Q: The target is a DUF1508 domain-containing protein from Gammaproteobacteria: MKVIDSKNWAWYLFEHEGSLYLDANCNMSAFGYTYMIKLNEVEQQQYKSGGRDYLNKLAHDIHYSVPIAKGTTSIYKDRGVSKDLSALATEAVKTWREGTNFS

The starting antibody Fv, with heavy (H:) and light (L:) chains each numbered sequentially, is: VH: EVQLVQSGAEVKKPGASVKVSCKASGYTFTFHEIHWVRQAPGQGLEWIGGIVPAVSIGYYRRKFQGRVTMTADTSTSTVYMELSSLRSEDTAVYYCARDVGDDYITPGAFAYWGQGTLVTVSS VL: DVQVTQSPSSLSASVGDRVTITCRSSQSLTDLWYDIEVSWYLHKPGKAPQLLIYDNSNRASGVPDRFSGSGSGTDFTLTISSLQPEDFATYYCLQLGYSSLTFGQGTKVEIK

Here is the predicted structure of the unmutated complex.
């Protein structure tokens, strides 16, 4: 799993086995989580045409739909990736930041 | 035009509670957090906490945990901050604030502020 | 836990002076995923705070270009390139870090 792009305090974009994954920051300051989805065909096409502006919108929509809330009406509630993929994303971020952070 | 309008000044005794309202207009109420900041006389700005109105979940700076509660009423686009067990050091101007973002939240950057509410705690 | 320190606490300056205010975090890294960011505010007695700079260096709408922000890591700077009479105020940084928002103690700018 490889970091492709990021926006501070908003999202990370990953590539893994030919697919794109967006990890949305759902942090409410002192209380938060992240929520990663695999981009479907429509979302990949929207990213191709809208770039980072589309990712800003998608991350916002995921965050404020609150997909992990009990009784959520979020359209993303069943799109959260496995804990194994989340762990790969965490390791990818650690590696990527070590390559950019220690100057 | 984004506007935040707060309730009027309050005078309270130690040990009482105060509830300050913040009515929002000019944007989609459930798309942004509302945060609360205070300034005591002769002191700096202090962040108290924030609320996600879509789910009415509040989160608070540790020193206020247990004394502060934030709620939202989406039908009136209004946030409330309640501070209990008031002390004289809680005398301050209390502000509600929203982030600078238009279509997307920009965390930790407050462009829109209420007019402030003076809360005076005296015996 | 995070401490945010502004320097100086106060200063006196003349119209036209360059003014530099710094904001320092006690933490070098607070989140493995995200970097510390600051926003800068101007506050006058009896008025709500006014956002000047967000995301370290972005000027808010309507803010004059004499205001600029810079910095990264734990050290951040607000610069006023040519101080104007209306710039007499107290300036605050607000730090966005992991699970917290923390104001600096403020810098009072007095104009002679």
């Amino acid at each position: 799993m490889k970091v492709i792009d990021s926006k501070n305090w908003a999202w990370y974009l990953f590539e893994h086995e030919g697919s794109l994954y967006l990890d949305a920051n759902c942090n409410m300051s002192a209380f938060g989580y992240t929520y990663m989805i695999k981009l479907n065909e429509v979302e990949q096409q929207q990213y191709k045409s809208g770039g980072r502006d589309y990712l800003n919108k998608l991350a916002h929509d995921i965050h404020y739909s609150v997909p992990i809330a009990k009784g959520t009406t979020s359209i993303y509630k069943d799109r959260g990736v496995s804990k194994d993929l989340s762990a790969l994303a965490t390791e990818a971020v650690k590696t990527w930041r070590e390559g950019t952070n220690f100057s | 035009e984004v506007q935040l309008v707060q309730s009027g000044a309050e005078v309270k005794k130690p040990g009482a509670s105060v509830k300050v309202s913040c009515k929002a207009s000019g944007y989609t109420f459930t798309f942004h957090e509302i945060h609360w900041v205070r300034q005591a006389p002769g002191q700096g700005l202090e962040w108290i906490g924030g609320i996600v109105p879509a789910v009415s979940i509040g989160y608070y700076r540790r020193k206020f945990q247990g004394r502060v509660t934030m709620t939202a009423d989406t039908s009136t686009s209004t946030v409330y901050m309640e501070l209990s067990s008031l002390r004289s050091e809680d005398t301050a101007v209390y502000y509600c604030a929203r982030d600078v973002g238009d279509d997307y939240i920009t965390p930790g950057a407050f462009a829109y502020w209420g007019q402030g509410t003076l809360v005076t705690v005296s015996s | 836990d995070v401490q945010v320190t502004q320097s100086p606490s106060s200063l006196s300056a003349s119209v036209g002076d360059r003014v530099t205010i710094t904001c320092r975090s006690s933490q070098s890294l607070t989140d493995l995923w995200y970097d510390i960011e600051v926003s800068w505010y101007l506050h006058k007695p009896g008025k709500a705070p006014q956002l000047l700079i967000y995301d370290n260096s972005n000027r808010a709408s309507g803010v004059p270009d004499r205001f600029s922000g810079s910095g990264s890591g734990t050290d951040f700077t607000l610069t006023i390139s040519s101080l104007q009479p209306e710039d007499f105020a107290t300036y605050y940084c607000l730090q966005l870090g992991y699970s917290s928002l923390t104001f600096g103690q403020g810098t009072k700018v007095e104009i002679k």

A: None of these binders has been made or assayed, so every structure and binding effect here is a prediction.

Q: True or false: compared with the starting design, L:p.Tyr34Asp changes binding very little.

A: False; predicted binding deteriorates. In CDR-L1, L:Tyr34 lies against target Asn8, Trp9, Tyr12 and Asn25, and its backbone hydrogen-bonds to target Arg97. The variant cannot be placed reliably, so its contacts are unknown, but a short, charged aspartate probably cannot cover the surface that the ring does. Tyrosine stays.

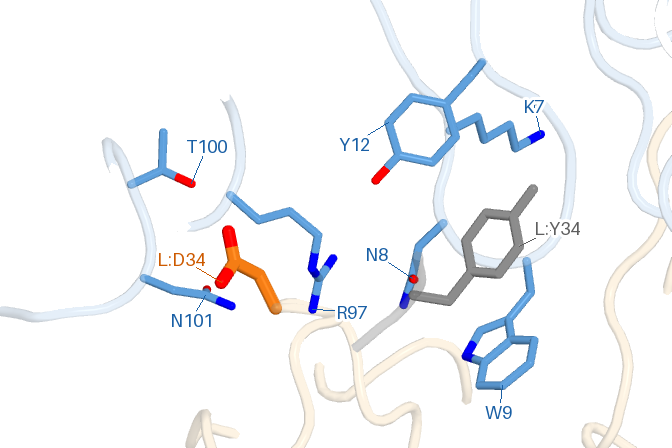
L:p.Tyr34Asp laid onto the earlier pose near target Asn8, Trp9, Tyr12 and Arg97, with the old side chain gray, the new one orange and target residues blue. Only one of the repeated predictions is pictured each time, with dashes for its possible hydrogen bonds; a bond that most other predictions lack is treated as absent in the text.

Q: Characterise the effect of L:p.Asp35Leu on binding.

A: Neutral: predicted binding is about the same, so aspartate stays. This CDR-L1 residue keeps its backbone hydrogen bonds to target Asn8 and Trp9, but trades a salt bridge with target Arg97 for packing against it. L:Trp33 loses its backbone bond to that arginine, while L:Ser99 gains one to the backbone of target Ala30. The gains may offset the losses.

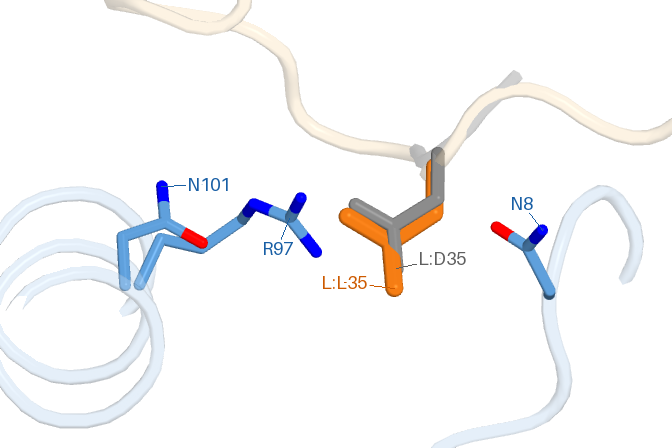
L:p.Asp35Leu beside target Asn8, Arg97 and Asn101.

Q: Briefly: H:p.Glu33Asp and binding?

A: It improves predicted binding and becomes the running best. In CDR-H1, glutamate rests against target Tyr64, whereas aspartate hydrogen-bonds to it through its own backbone. The charge is unchanged, so the shorter side chain may let the loop settle into bonding position. H:Ile105 and H:Pro107 gain contact with target His60 and Met28 respectively, while H:Val52 and H:Tyr104 lose target Met28 and Lys57.

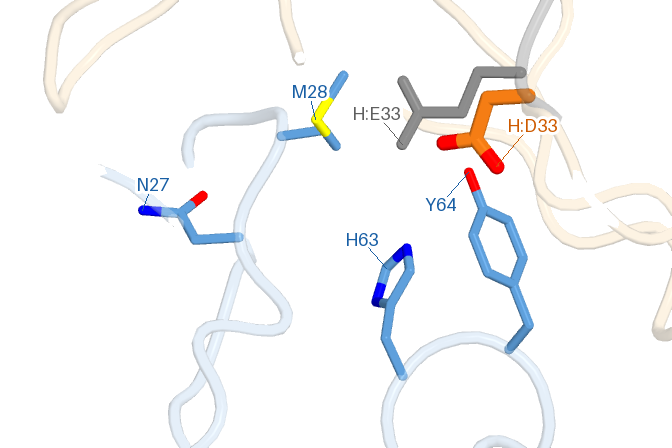
H:p.Glu33Asp beside target Met28, His63 and Tyr64.

Q: True or false: compared with the running best, H:p.Ala54Phe plus H:p.Tyr104Phe changes binding very little.

A: True, as modelled, and neither is kept. In CDR-H2, H:Ala54 only grazes target Tyr64, while phenylalanine leans on target Ser65. In CDR-H3, the ring without its hydroxyl sits more fully against target His60. L:Trp33, however, loses contact with target Ala89, and the added packing brings no clear net benefit.

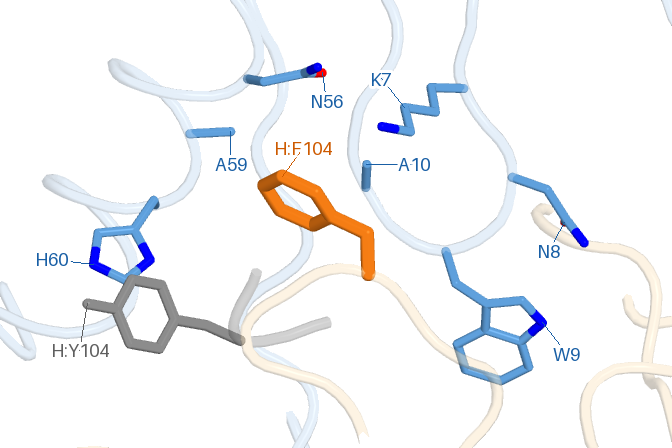
H:p.Tyr104Phe, with the old binder laid onto the new pose, near target Trp9, Asn56 and His60.

Q: How would you characterise the effect of L:p.Leu96Ala?

A: Very unfavourable: predicted binding suffers greatly. L:Leu96, in CDR-L3, presses against target Trp9. No dependable pose emerges for the variant, but alanine's methyl group is presumably too short to reach the indole ring and may leave a gap. Leucine is retained.

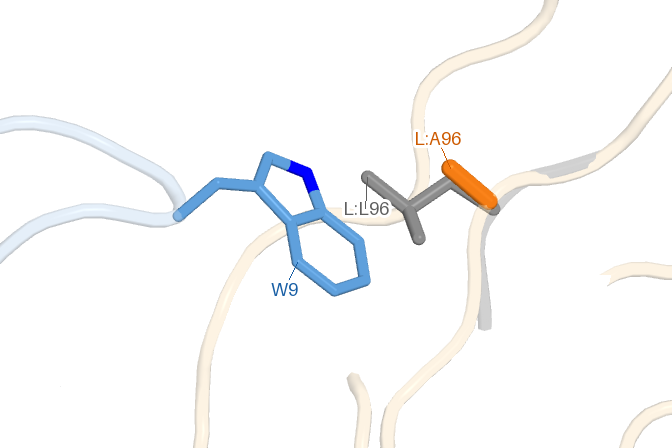
L:p.Leu96Ala beside target Trp9.

Q: Briefly: L:p.Asp35Ser and binding?

A: It impairs predicted binding and is dropped. The backbone bonds to target Asn8 and Trp9 persist, but the salt bridge with target Arg97 becomes an ordinary hydrogen bond. Serine seems to give up the charge attraction without the compensating packing that leucine offers.

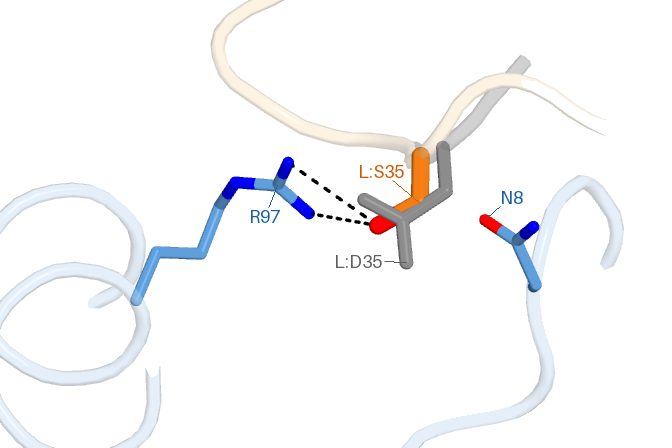
L:p.Asp35Ser beside target Asn8 and Arg97.

Q: True or false: H:p.Thr30Ser together with H:p.Tyr59Arg changes binding very little.

A: True, by prediction, so the running best stands. Either residue at H:30, in CDR-H1, only brushes target Tyr64. In CDR-H2, H:Tyr59 lies against target Met28 and Ser29, whereas arginine meets target Phe31. H:Asp33, H:Trp47 and L:Leu96 also gain contacts along this target loop, while H:Pro107 loses target Met28. The packing looks redistributed more than strengthened.

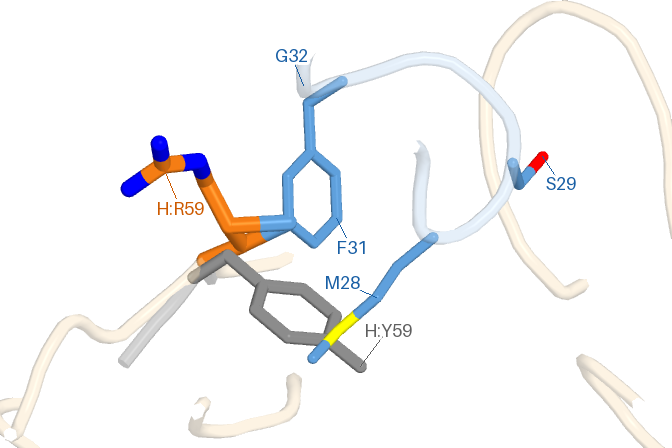
H:p.Tyr59Arg beside target Met28, Ser29 and Phe31.

Q: Characterise the effect of L:p.Leu32Ala on binding.

A: Favourable: predicted binding improves, and the replacement joins the running best. This CDR-L1 position hydrogen-bonds to target Arg97 through its backbone both before and after, so the contacts do not explain the gain. Possibly the loop is better off without a bulky hydrophobic side chain that makes no steady contact with the target.

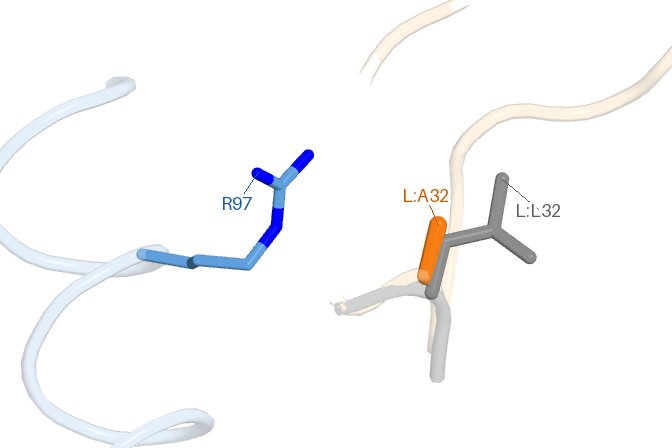
L:p.Leu32Ala beside target Arg97.

Q: Briefly: H:p.Val52Leu with L:p.Ser100Gly, and binding?

A: The pair improves predicted binding, and both are carried forward. In CDR-H2, H:Val52 hardly reaches target Val66, while the longer leucine nestles against target Met28, His63 and Tyr64. In CDR-L3, L:Ser100 has no lasting contact, while glycine skims target Ser29, Ala30 and Phe31. H:Tyr104 also gains target Asn56. Leucine may fill space while glycine allows a closer approach, but this step cannot separate their contributions.

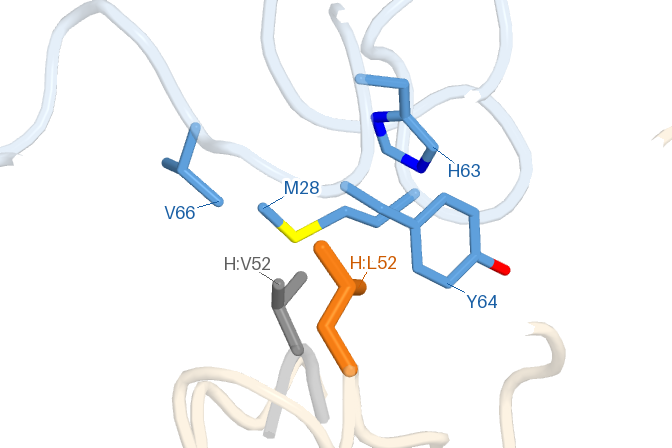
H:p.Val52Leu beside target Met28, His63, Tyr64 and Val66.

Q: True or false: compared with the running best, L:p.Asp35Asn changes binding very little.

A: False; computed binding deteriorates, so aspartate stays. Asparagine has nearly the same shape and keeps the backbone bonds to target Asn8 and Trp9, but offers target Arg97 a hydrogen bond in place of a salt bridge. H:Tyr104 and H:Ile105 also lose target Asn56. As with serine, a neutral polar group seems a poor substitute for the charge.

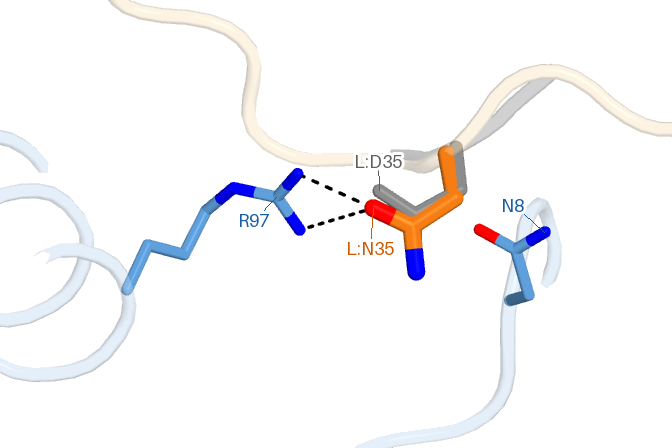
L:p.Asp35Asn beside target Asn8 and Arg97.

Q: Characterise the effect of L:p.Trp33Ile.

A: Strongly unfavourable: predicted binding falls sharply, and tryptophan stays. From CDR-L1, L:Trp33 spans target strand residues Tyr12 and Phe14 and helix residues Ala89, Thr90 and Val93. Isoleucine preserves the backbone bonds to target Tyr12 and Arg97, but its side chain reaches only Val93. H:Leu52 loses target Met28 too. Being hydrophobic is apparently not enough without the breadth of the indole.

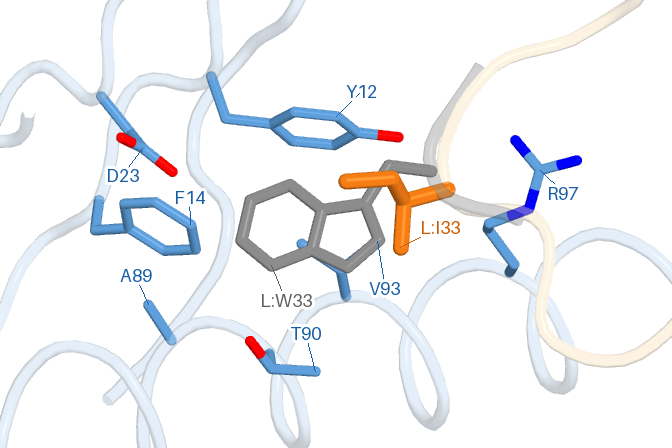
L:p.Trp33Ile beside target Tyr12, Phe14, Ala89, Thr90 and Val93.

Q: Briefly: L:p.Tyr34Asn and binding?

A: It impairs modelled binding and is not kept. Asparagine still touches target Trp9 and adds a hydrogen bond to its backbone, but gives up the ring's contacts with target Asn8, Tyr12 and Asn25. H:Ile57 also parts from target Met28. The new bond apparently does not repay the lost packing.

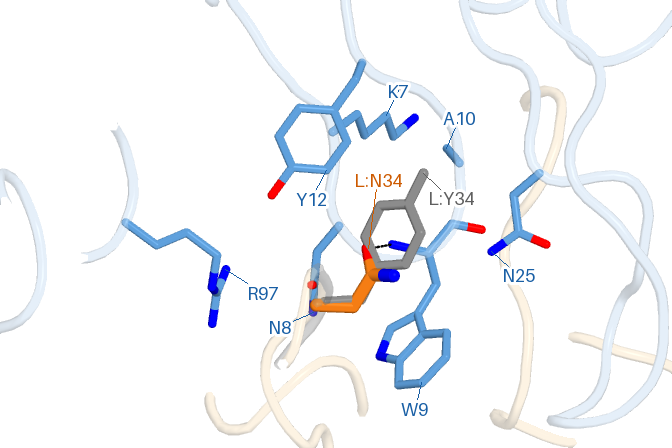
L:p.Tyr34Asn beside target Asn8, Trp9, Tyr12 and Asn25.

Q: True or false: H:p.Phe31Ser combined with L:p.Trp33Glu changes binding very little.

A: False; predicted binding deteriorates severely, and both are dropped. The backbone hydrogen bonds survive at both positions. However, serine in CDR-H1 loses phenylalanine's packing against target His60, and glutamate loses all of tryptophan's packing. H:Tyr104 and H:Ile105 also lose target Lys57 and Asn56 respectively. A charge should suit the largely nonpolar patch around target Phe14 poorly, though neither replacement can take the blame alone.

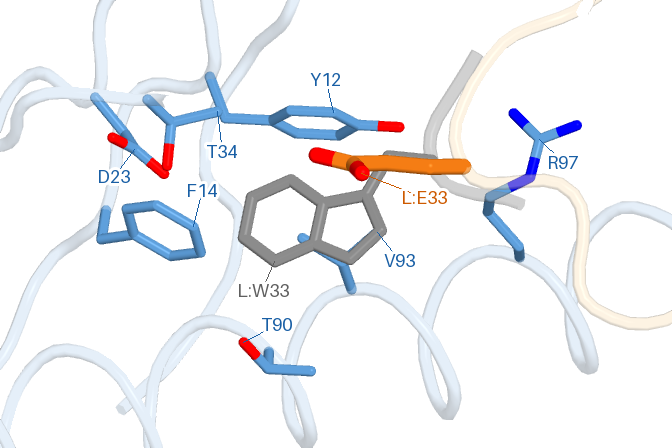
L:p.Trp33Glu beside target Tyr12, Phe14, Thr90, Val93 and Arg97.

Q: How would you characterise the effect of H:p.Asp33Ile?

A: Unfavourable: binding is predicted to suffer, so aspartate remains. In the running best, H:Asp33 hydrogen-bonds to target Tyr64 through both backbone and side chain, whereas isoleucine only rests against target Met28 and Tyr64. H:Val55 and H:Ile57 lose target Val66 and Met28, although H:Ile105 and L:Glu37 gain packing with target Lys7 and Asn8. Taken with the earlier glutamate, this suggests that hydrogen bonding matters more here than packing.

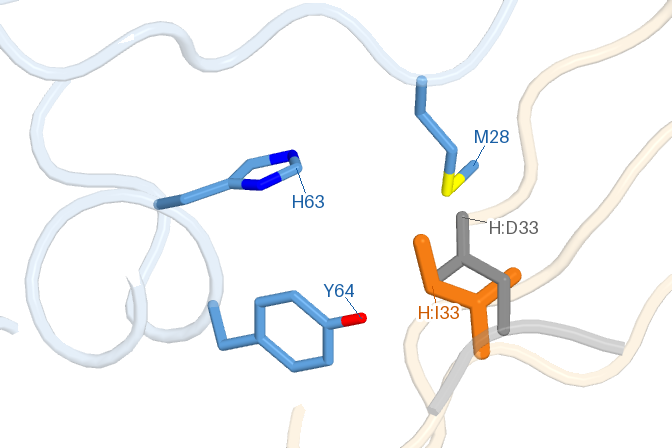
H:p.Asp33Ile beside target Met28, His63 and Tyr64.

Q: Briefly: H:p.Asp103Thr and binding?

A: It impairs predicted binding and is set aside. H:Asp103, in CDR-H3, has only a glancing contact with target His60, and threonine has no steady one, so direct contacts explain little. H:Leu52 and H:Ile57 both lose target Met28, which may point to an indirect effect on how the loops sit.

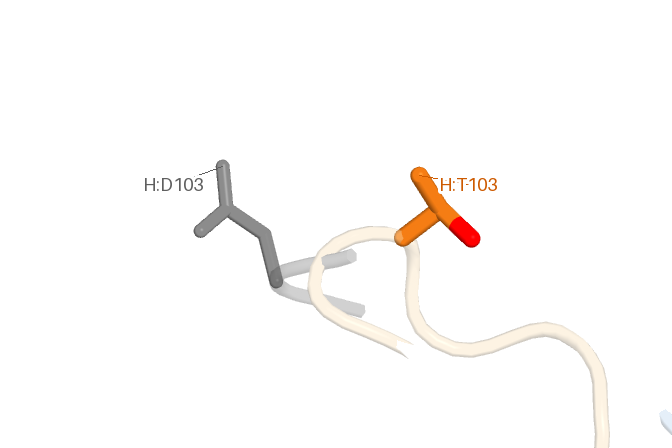
H:p.Asp103Thr, with no target residue close enough to be drawn.

Q: True or false: compared with the running best, L:p.Gly100Asn changes binding very little.

A: False; modelled binding deteriorates, and glycine stays. Asparagine swaps light contact with target Ser29, Ala30 and Phe31 for a hydrogen bond to the Ser29 backbone, while H:Ile105 loses target Asn56. Glycine's small size or flexibility may be worth more beside this loop than the added bond.

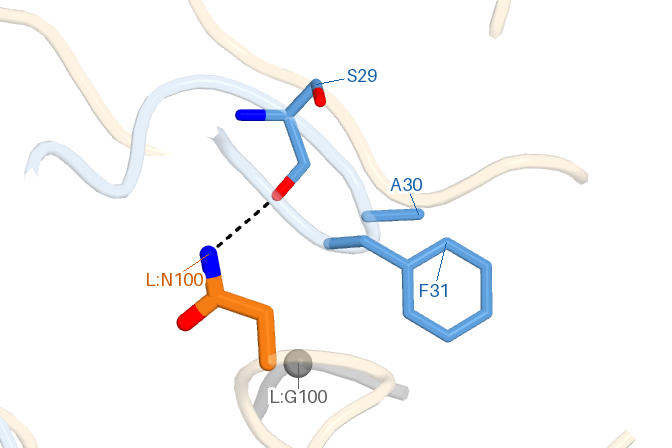
L:p.Gly100Asn beside target Ser29, Ala30 and Phe31.

Q: Characterise the effect of L:p.Tyr34Glu on binding.

A: Highly unfavourable: predicted binding suffers badly, so tyrosine is kept. Like asparagine, glutamate touches target Trp9 and bonds to its backbone but abandons target Asn8, Tyr12 and Asn25. Neighbouring L:Trp33 loses target Phe14, H:Ile57 loses target Met28, and H:Ile105 shifts from target Asn56 to His60, while L:Glu37 gains packing with target Asn8. Aspartate, asparagine and glutamate all fall short, which suggests that the missing ring is the common problem.

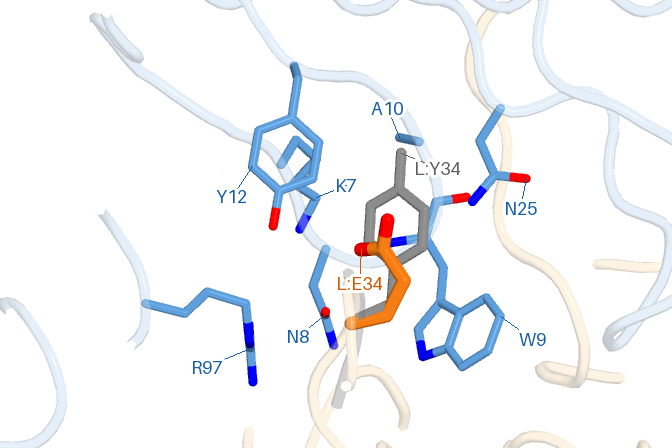
L:p.Tyr34Glu beside target Asn8, Trp9, Tyr12 and Asn25.

Q: Which design comes out best overall?

A: The one carrying H:p.Glu33Asp, H:p.Val52Leu, L:p.Leu32Ala and L:p.Ser100Gly. It is predicted to bind far better than the start, and its interface is modelled with confidence.

Its sequence is: VH: EVQLVQSGAEVKKPGASVKVSCKASGYTFTFHDIHWVRQAPGQGLEWIGGILPAVSIGYYRRKFQGRVTMTADTSTSTVYMELSSLRSEDTAVYYCARDVGDDYITPGAFAYWGQGTLVTVSS VL: DVQVTQSPSSLSASVGDRVTITCRSSQSLTDAWYDIEVSWYLHKPGKAPQLLIYDNSNRASGVPDRFSGSGSGTDFTLTISSLQPEDFATYYCLQLGYSGLTFGQGTKVEIK

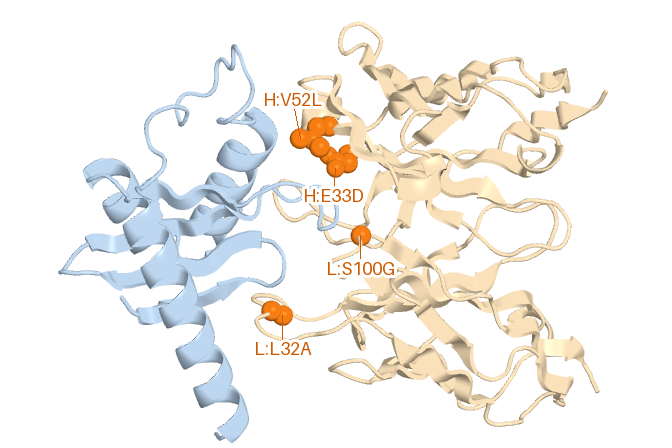
The whole final complex, with the target pale blue, the binder pale orange and the side chains that differ from the start as orange spheres.

Q: What does this target want from a binder?

A: On the light chain, the predictions favour broad aromatic side chains in CDR-L1: L:Trp33 across target Tyr12, Phe14 and the helix bearing Val93, and L:Tyr34 over target Asn8, Trp9, Tyr12 and Asn25. L:Leu96 supplies hydrophobic bulk against target Trp9. L:Asp35 pairs with target Arg97, and although leucine is tolerated there, serine and asparagine do worse. Small residues are preferred at L:32 and L:100.

On the heavy chain, they favour a short hydrogen-bonding residue, H:Asp33, at target Tyr64, and H:Leu52 against target Met28, His63 and Tyr64, though the leucine's benefit is seen only together with L:Gly100. H:Asp103 is preferred to threonine despite scant contact, while the paired replacements at H:54 and H:104, and at H:30 and H:59, make little difference.

Above all, the predictions argue against shrinking L:Trp33, L:Tyr34 or L:Leu96, or putting acidic side chains in place of those rings. A new hydrogen bond is not expected to help when it costs broad packing.